Target, a bacterial SnoaL-like domain-containing protein: MIEREQIIESYFESWINKNNVILRKIFDPDIIYSECYGPEYHGLHAIESWFEDWNKRGTVFVWSIKQFIHQGNLTAVEWYFKCEYEAEVGEFDGVSLIEFNNDNLIVNLKEFQSKIPHYYPYK

Starting minibinder: SEEEKIKAAKKEIFKALLNVIAIAFEKEKAKFEASGDDSPEAVEKFKASVASLQNAYILVNKKFAQDPLFEFEPEDAKGMKEVRDKLNSV

Here is the predicted structure of the unmutated complex.
């Protein structure tokens, strides 16, 4: 569990630093990555292309981990995310549901976003 | 208020740092182009200079992302995009 948490922490930090070195160490070659914006990437090479392309157009400012929940080969990570993309600021809460194989490679990752700020809707 | 003055000063410092990076890029680009040297060695030296500016760009953004008296706003994002586009043009 601590090794898996460190893998996720390093992955988030790779986006902050715009450094793709960790990607080939943590993702299974046949990874399926469902991005919260809608795109779904199949395979490590697709993720590497996405990482390079996205970082030509944007900057991740913050990707903060709030908590981890582990069960079996699954880890849920709750986070806060803030970025700029093509001069537009984006900000939201989210959860990633991450599946590891027995070698601690990520084989599936699904992102879910929650709008912020959260507000009380009643008067 | 004193806090509002500090926040405004940090906005100006952020803009100034982005401008320094943009100016350094244009200087290195002009120097490379004026040399007329298109050898692999000259190209690699120019690319290394641009990579150093890309690192400076990342560090500036990281520093301000960690600053509790700075918040990225649309005007800041526009300035960031302009500098990023220059650095990526090579």
């Amino acid at each position: 569990m601590i090794e898996r948490e460190q893998i996720i922490e390093s992955y988030f930090e790779s986006w902050i630093n715009k450094n793709n070195v960790i990607l080939r160490k943590i993702f299974d070659p046949d990874i399926i990555y469902s991005e919260c914006y809608g795109p779904e990437y199949h395979g490590l090479h697709a993720i590497e292309s996405w990482f390079e392309d996205w970082n030509k157009r944007g900057t991740v400012f913050v990707w903060s981990i709030k908590q981890f929940i582990h069960q079996g080969n699954l880890t849920a990570v709750e986070w806060y995310f803030k970025c700029e993309y093509e001069a537009e600021v984006g900000e939201f809460d989210g959860v990633s549901l991450i599946e590891f194989n027995n070698d601690n490679l990520i084989v599936n990752l699904k992102e879910f976003q929650s709008k912020i700020p959260h507000y009380y809707p009643y008067k | 208020s004193e806090e509002e003055k500090i926040k405004a000063a940090k906005k100006e410092i952020f803009k100034a740092l982005l401008n320094v990076i943009a100016i350094a890029f244009e200087k290195e680009k002009a120097k490379f182009e004026a040399s007329g040297d298109d050898s692999p060695e000259a190209v690699e030296k120019f690319k290394a200079s641009v990579a150093s500016l890309q690192n400076a760009y990342i560090l500036v953004n990281k520093k301000f992302a960690q600053d509790p008296l700075f918040e990225f706003e649309p005007e800041d994002a526009k300035g960031m995009k302009e500098v990023r586009d220059k650095l990526n043009s090579v």

Every structure and outcome reported here was computed by a prediction model rather than measured.

## Mutant 1

The predicted verdict on F72->M + A77->R + R84->E was detrimental. Binder R84 had formed a salt bridge with target E84, which a glutamate would probably repel, and binder F72 had rested on target F61. No reliable complex emerged, and the starting sequence remained the working design.

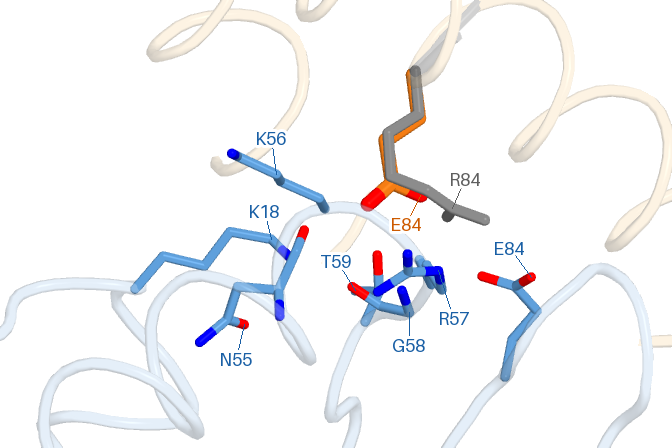
R84->E laid onto the earlier pose near target K56, R57 and E84, with the old side chain gray, the new one orange and target residues blue. Here and below, any dashes link polar atoms that lie close in one sampled model; only those that persist from model to model count as bonds in the text.

## Mutant 2

With K62->H + K78->M + K81->Y present, the binder's hold was predicted to loosen. Binder K62 had paired with target E13, and binder K81 had lain against target E86 and A87. Removing positive charges near these glutamates may have hurt, though the mutant's placement was uncertain.

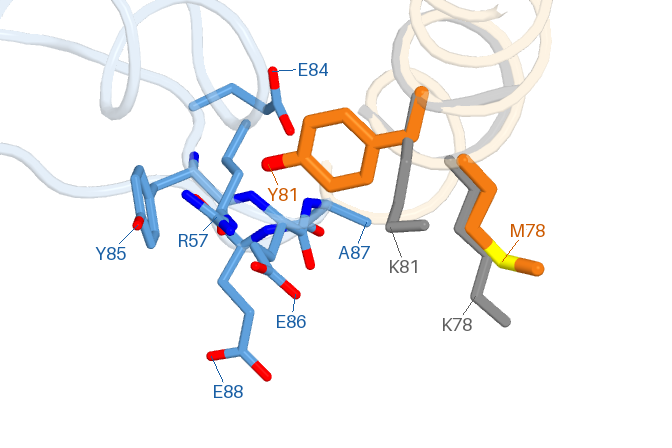
K81->Y + K78->M laid onto the earlier pose near target E86 and A87.

## Mutant 3

Computed affinity following F32->Y + A77->L + M80->I turned out higher, and this became the working design. Binder L77 kept the alanine's contacts with target E84 and A87 and also reached V89, plausibly burying more nonpolar surface. Binder I80 stayed on target F61 and exchanged T59 for E84. Position 32 made no lasting contact, and binder K62 lost its links to target E13, I16 and N17.

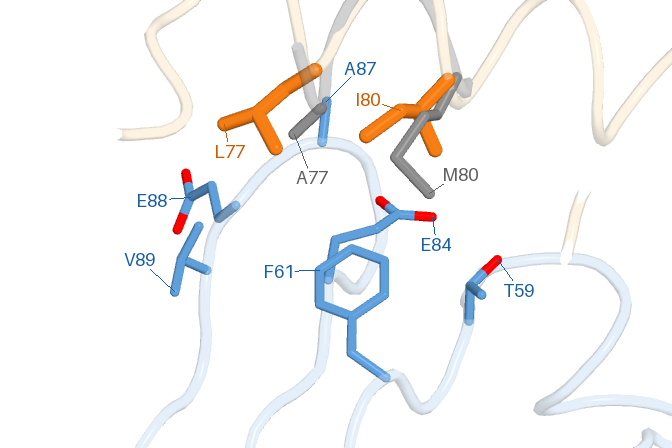
A77->L + M80->I beside target F61, E84, A87 and V89.

## Mutant 4

Changed by N61->A + R84->Q, the binder was expected to bind more strongly, and both changes were kept. Binder A61 touched target F61, as the asparagine had. The glutamine gave up arginine's salt bridge to target E84 and its backbone hydrogen bonds. Gains elsewhere may have compensated: binder Y57, I58 and N88 engaged target T59, K18 and K56, respectively.

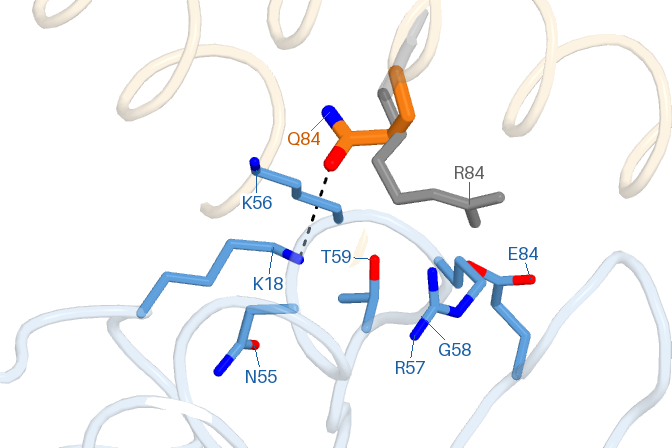
R84->Q among target K18, N55, T59 and E84.

## Mutant 5

The modelled effect of A16->K + I23->A + K62->R was beneficial, and all three changes were carried forward. Binder K62 had by now only leaned on target I16, whereas arginine added a salt bridge to target E13. This seemed the likeliest cause, as the other two positions lay off the interface, but it was not tested alone.

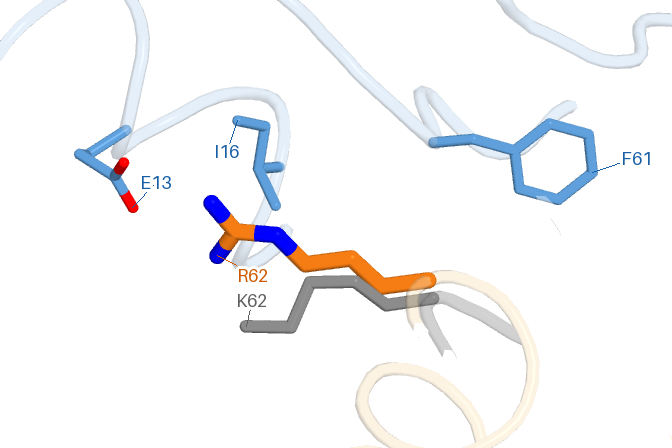
K62->R beside target E13, I16 and F61.

## Mutant 6

Once Q54->R + Q66->K + Q84->R was in place, the predicted hold loosened. Binder R84 regained its bonds to target E84 and the K56 and R57 backbone. However, binder residue 54 left target K18, residue 66 only grazed target V62, and R62 lost its bridge to target E13. These losses apparently outweighed the recovery.

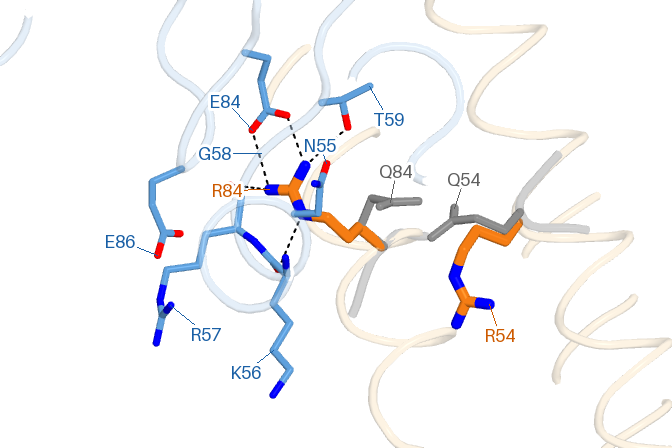
Q84->R + Q54->R with target K56, R57, T59 and E84.

## Mutant 7

Predicted affinity after Y57->D + F72->L + L77->M was far lower, with no dependable binding geometry. Binder Y57 had hydrogen-bonded to target T59, F72 had met target F61, and L77 had covered target A87 and V89. Losing two aromatic rings while reshaping the leucine probably removed too much packing.

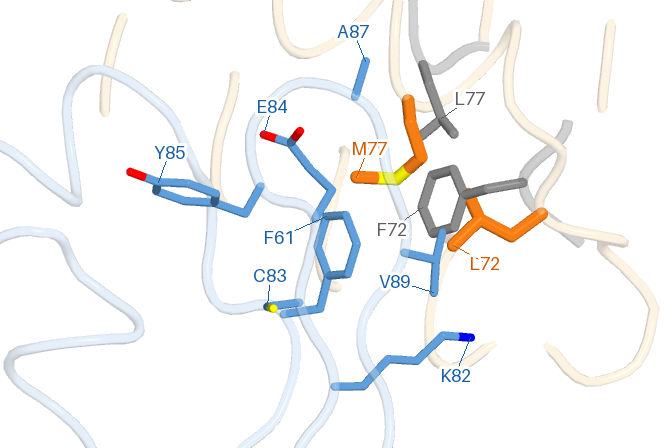
L77->M + F72->L laid onto the earlier pose near target F61, A87 and V89.

## Mutant 8

Carrying A61->L + R62->Y + L77->I, the binder was expected to bind much less strongly. It could not be placed with confidence, but leucine may have crowded target F61, and tyrosine could not replace the salt bridge to target E13. Isoleucine, branching nearer the backbone, may also have fitted poorly against target V89.

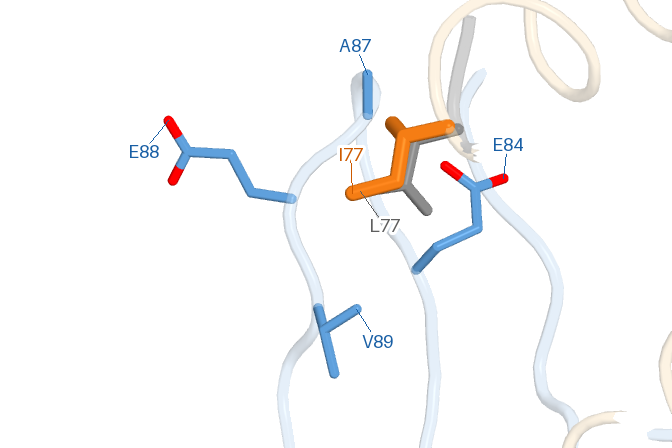
L77->I laid onto the earlier pose near target E84, A87 and V89.

## Mutant 9

The computed verdict on Q54->E + A65->Y + Q84->S was strongly detrimental. Binder A65 had sat against target F61, its backbone bonded to target K82, which suggested little room for tyrosine. Both glutamines had contacted target K18. What replaced these contacts could not be modelled reliably.

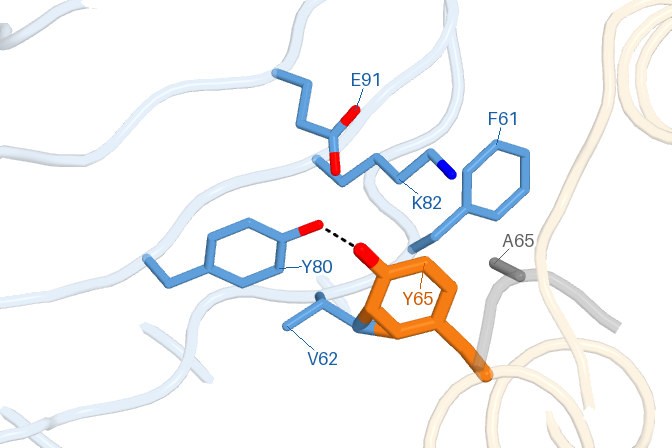
A65->Y near target F61, V62 and K82.

## Mutant 10

With Y57->L + Q66->N + Q84->K present, the modelled hold loosened greatly, leaving no trustworthy pose. Leucine could not supply tyrosine's hydrogen bond to target T59, and asparagine had less reach toward target V62. Binder Q84 had hydrogen-bonded to target K18, which a lysine might instead repel.

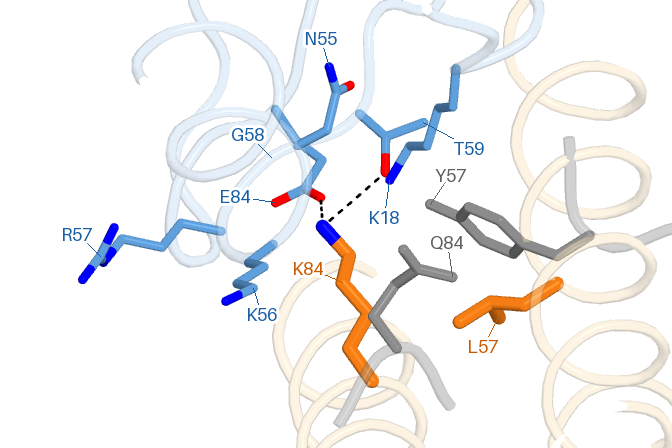
Q84->K + Y57->L near target K18, T59 and E84.

## Mutant 11

Expected affinity following I58->E + L77->F + N88->D fell sharply. Binder I58 had rested on target N17 and K18, and binder N88 had bonded to the target K56 backbone. The new carboxylates may have been costly to bury, and phenylalanine too bulky beside target A87, but no convincing complex supported either idea.

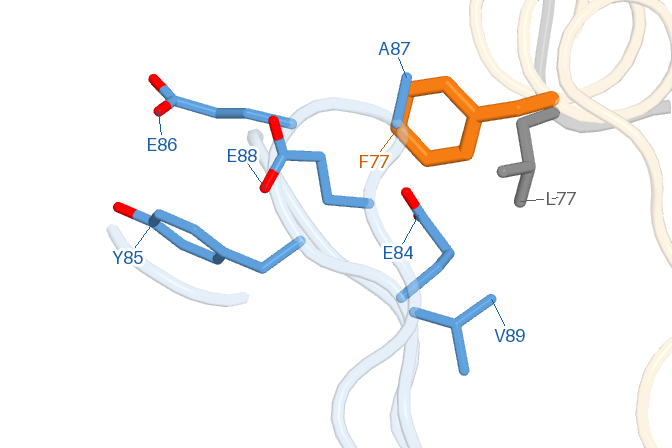
L77->F laid onto the earlier pose near target E84, A87 and V89.

## Mutant 12

Altered by Y57->E + I58->P + A61->S, the binder was predicted to bind far more weakly, and its position was unresolved. The original residues, all in its second helix, had touched target T59, N17, K18 and F61. Proline likely distorted that helix, while the other changes made its face more polar.

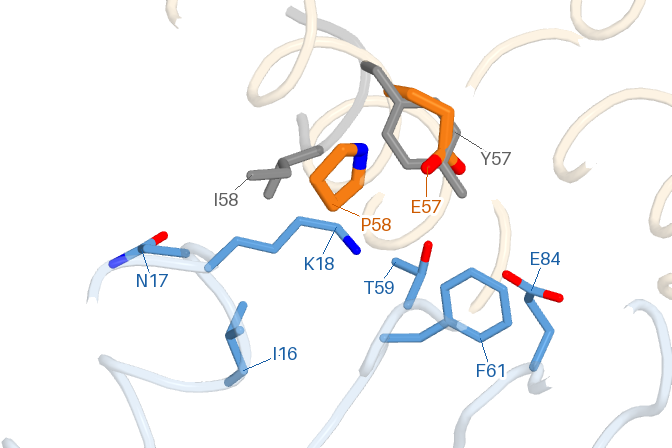
Y57->E + I58->P laid onto the earlier pose near target N17, K18 and T59.

## Mutant 13

Prediction judged A23->I + Y57->W + Q66->E highly detrimental. Tryptophan only brushed target T59, losing tyrosine's hydrogen bond, and binder R62 parted from target E13. Binder E66 still met target V62, and residue 23 stayed clear of the target. These modest shifts did not fully explain so large a drop.

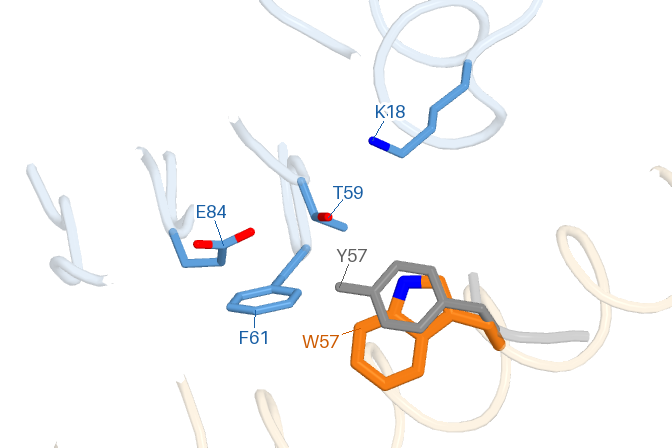
Y57->W near target K18, T59 and F61.

## Mutant 14

Given Y57->H + Q84->R + L87->F, the predicted hold tightened, making this the working design. Binder R84 traded glutamine's hydrogen bond to target K18 for a salt bridge with target E84 and hydrogen bonds to T59 and the K56 and R57 backbone, despite K18's nearby positive charge. Binder H57 scarcely reached target T59, and binder F87 made no persistent contact.

Binder R62 lost target E13 but gained packing and a backbone hydrogen bond at target F61. Since Q84->R had made the same bonds in mutant 6, the accompanying changes seemed to decide whether it paid off.

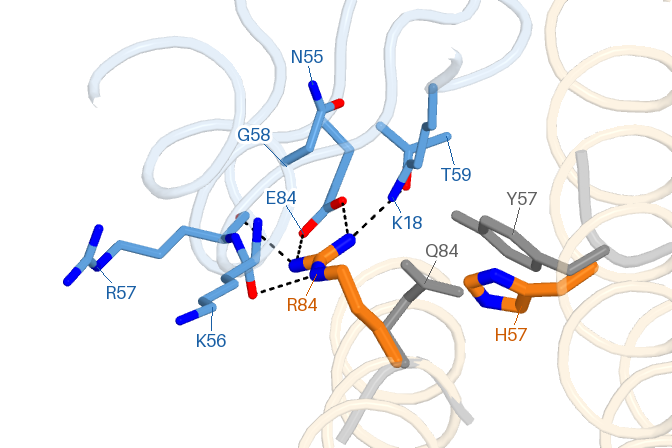
Q84->R + Y57->H among target K18, K56, R57, T59 and E84.

## Mutant 15

Modelled affinity following A61->V + R62->W + A65->Q turned out much lower. Tryptophan lost arginine's grip on target F61 and only skimmed I16. Binder V61 and Q65 still touched target F61, but their bulk may have shifted the binder, whose Q66 and L77 lost target V62 and V89, respectively.

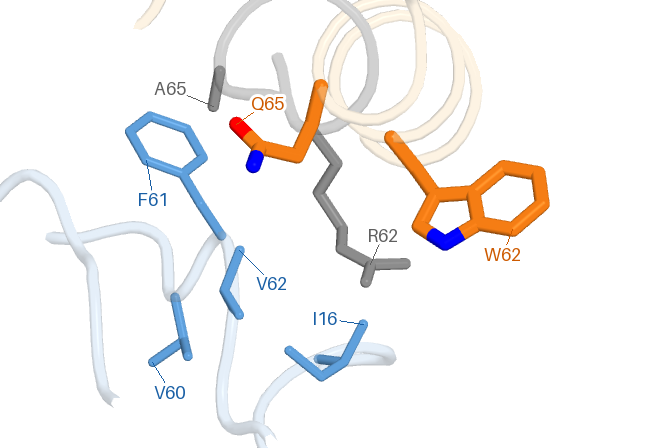
R62->W + A65->Q beside target I16, F61 and V62.

## Mutant 16

Bearing R62->W + F72->R + I80->K, the binder was expected to bind far less strongly. All three original residues had pressed on target F61, so the changes would have set two charges beside a nonpolar ring. Without a credible pose, this explanation remained an inference.

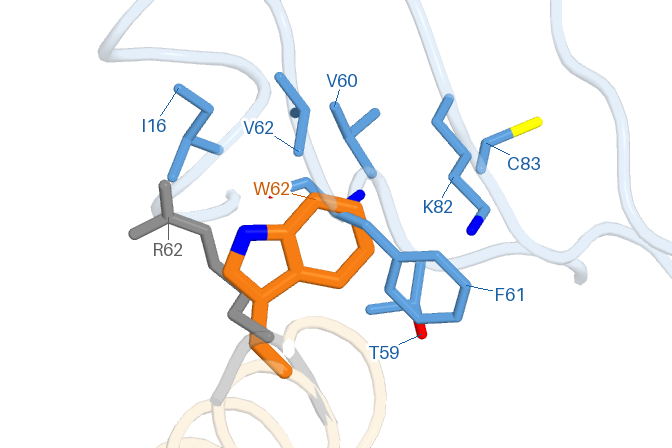
R62->W laid onto the earlier pose near target I16, F61 and V62.

## What the predictions favored

Mutant 14 was the best design, with predicted binding far better than at the start: SEEEKIKAAKKEIFKKLLNVIAAAFEKEKAKYEASGDDSPEAVEKFKASVASLQNAHILVARKFAQDPLFEFEPEDLKGIKEVRDKFNSV

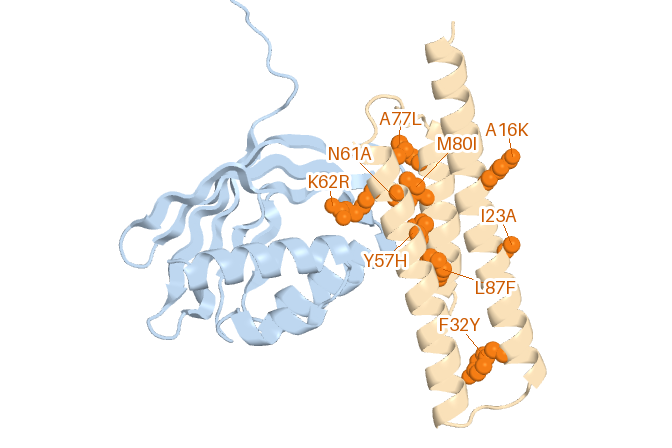
The final complex, with the target pale blue, the binder pale orange and side chains that differ from the start as orange spheres.

The predictions favored a nonpolar cradle around target F61, with small alanines at binder positions 61 and 65, aromatic F72 and aliphatic I80. Beside it, binder L77 suited the patch at target A87 and V89, while binder I58, Q66 and K81 rested on target K18, V62 and E86, respectively.

The preferred polar anchors were binder R62, lying on target I16 and bonding to the F61 backbone, and binder R84 and N88, bonding to the backbone around target K56. Binder R84 also paired with target E84, although glutamine served there in some combinations.

The predictions disfavored added bulk or charge in the cradle, aromatic rings at binder position 62, proline in the second helix and new acidic residues on the binding face. Because changes always came in groups, each preference was inferred rather than isolated.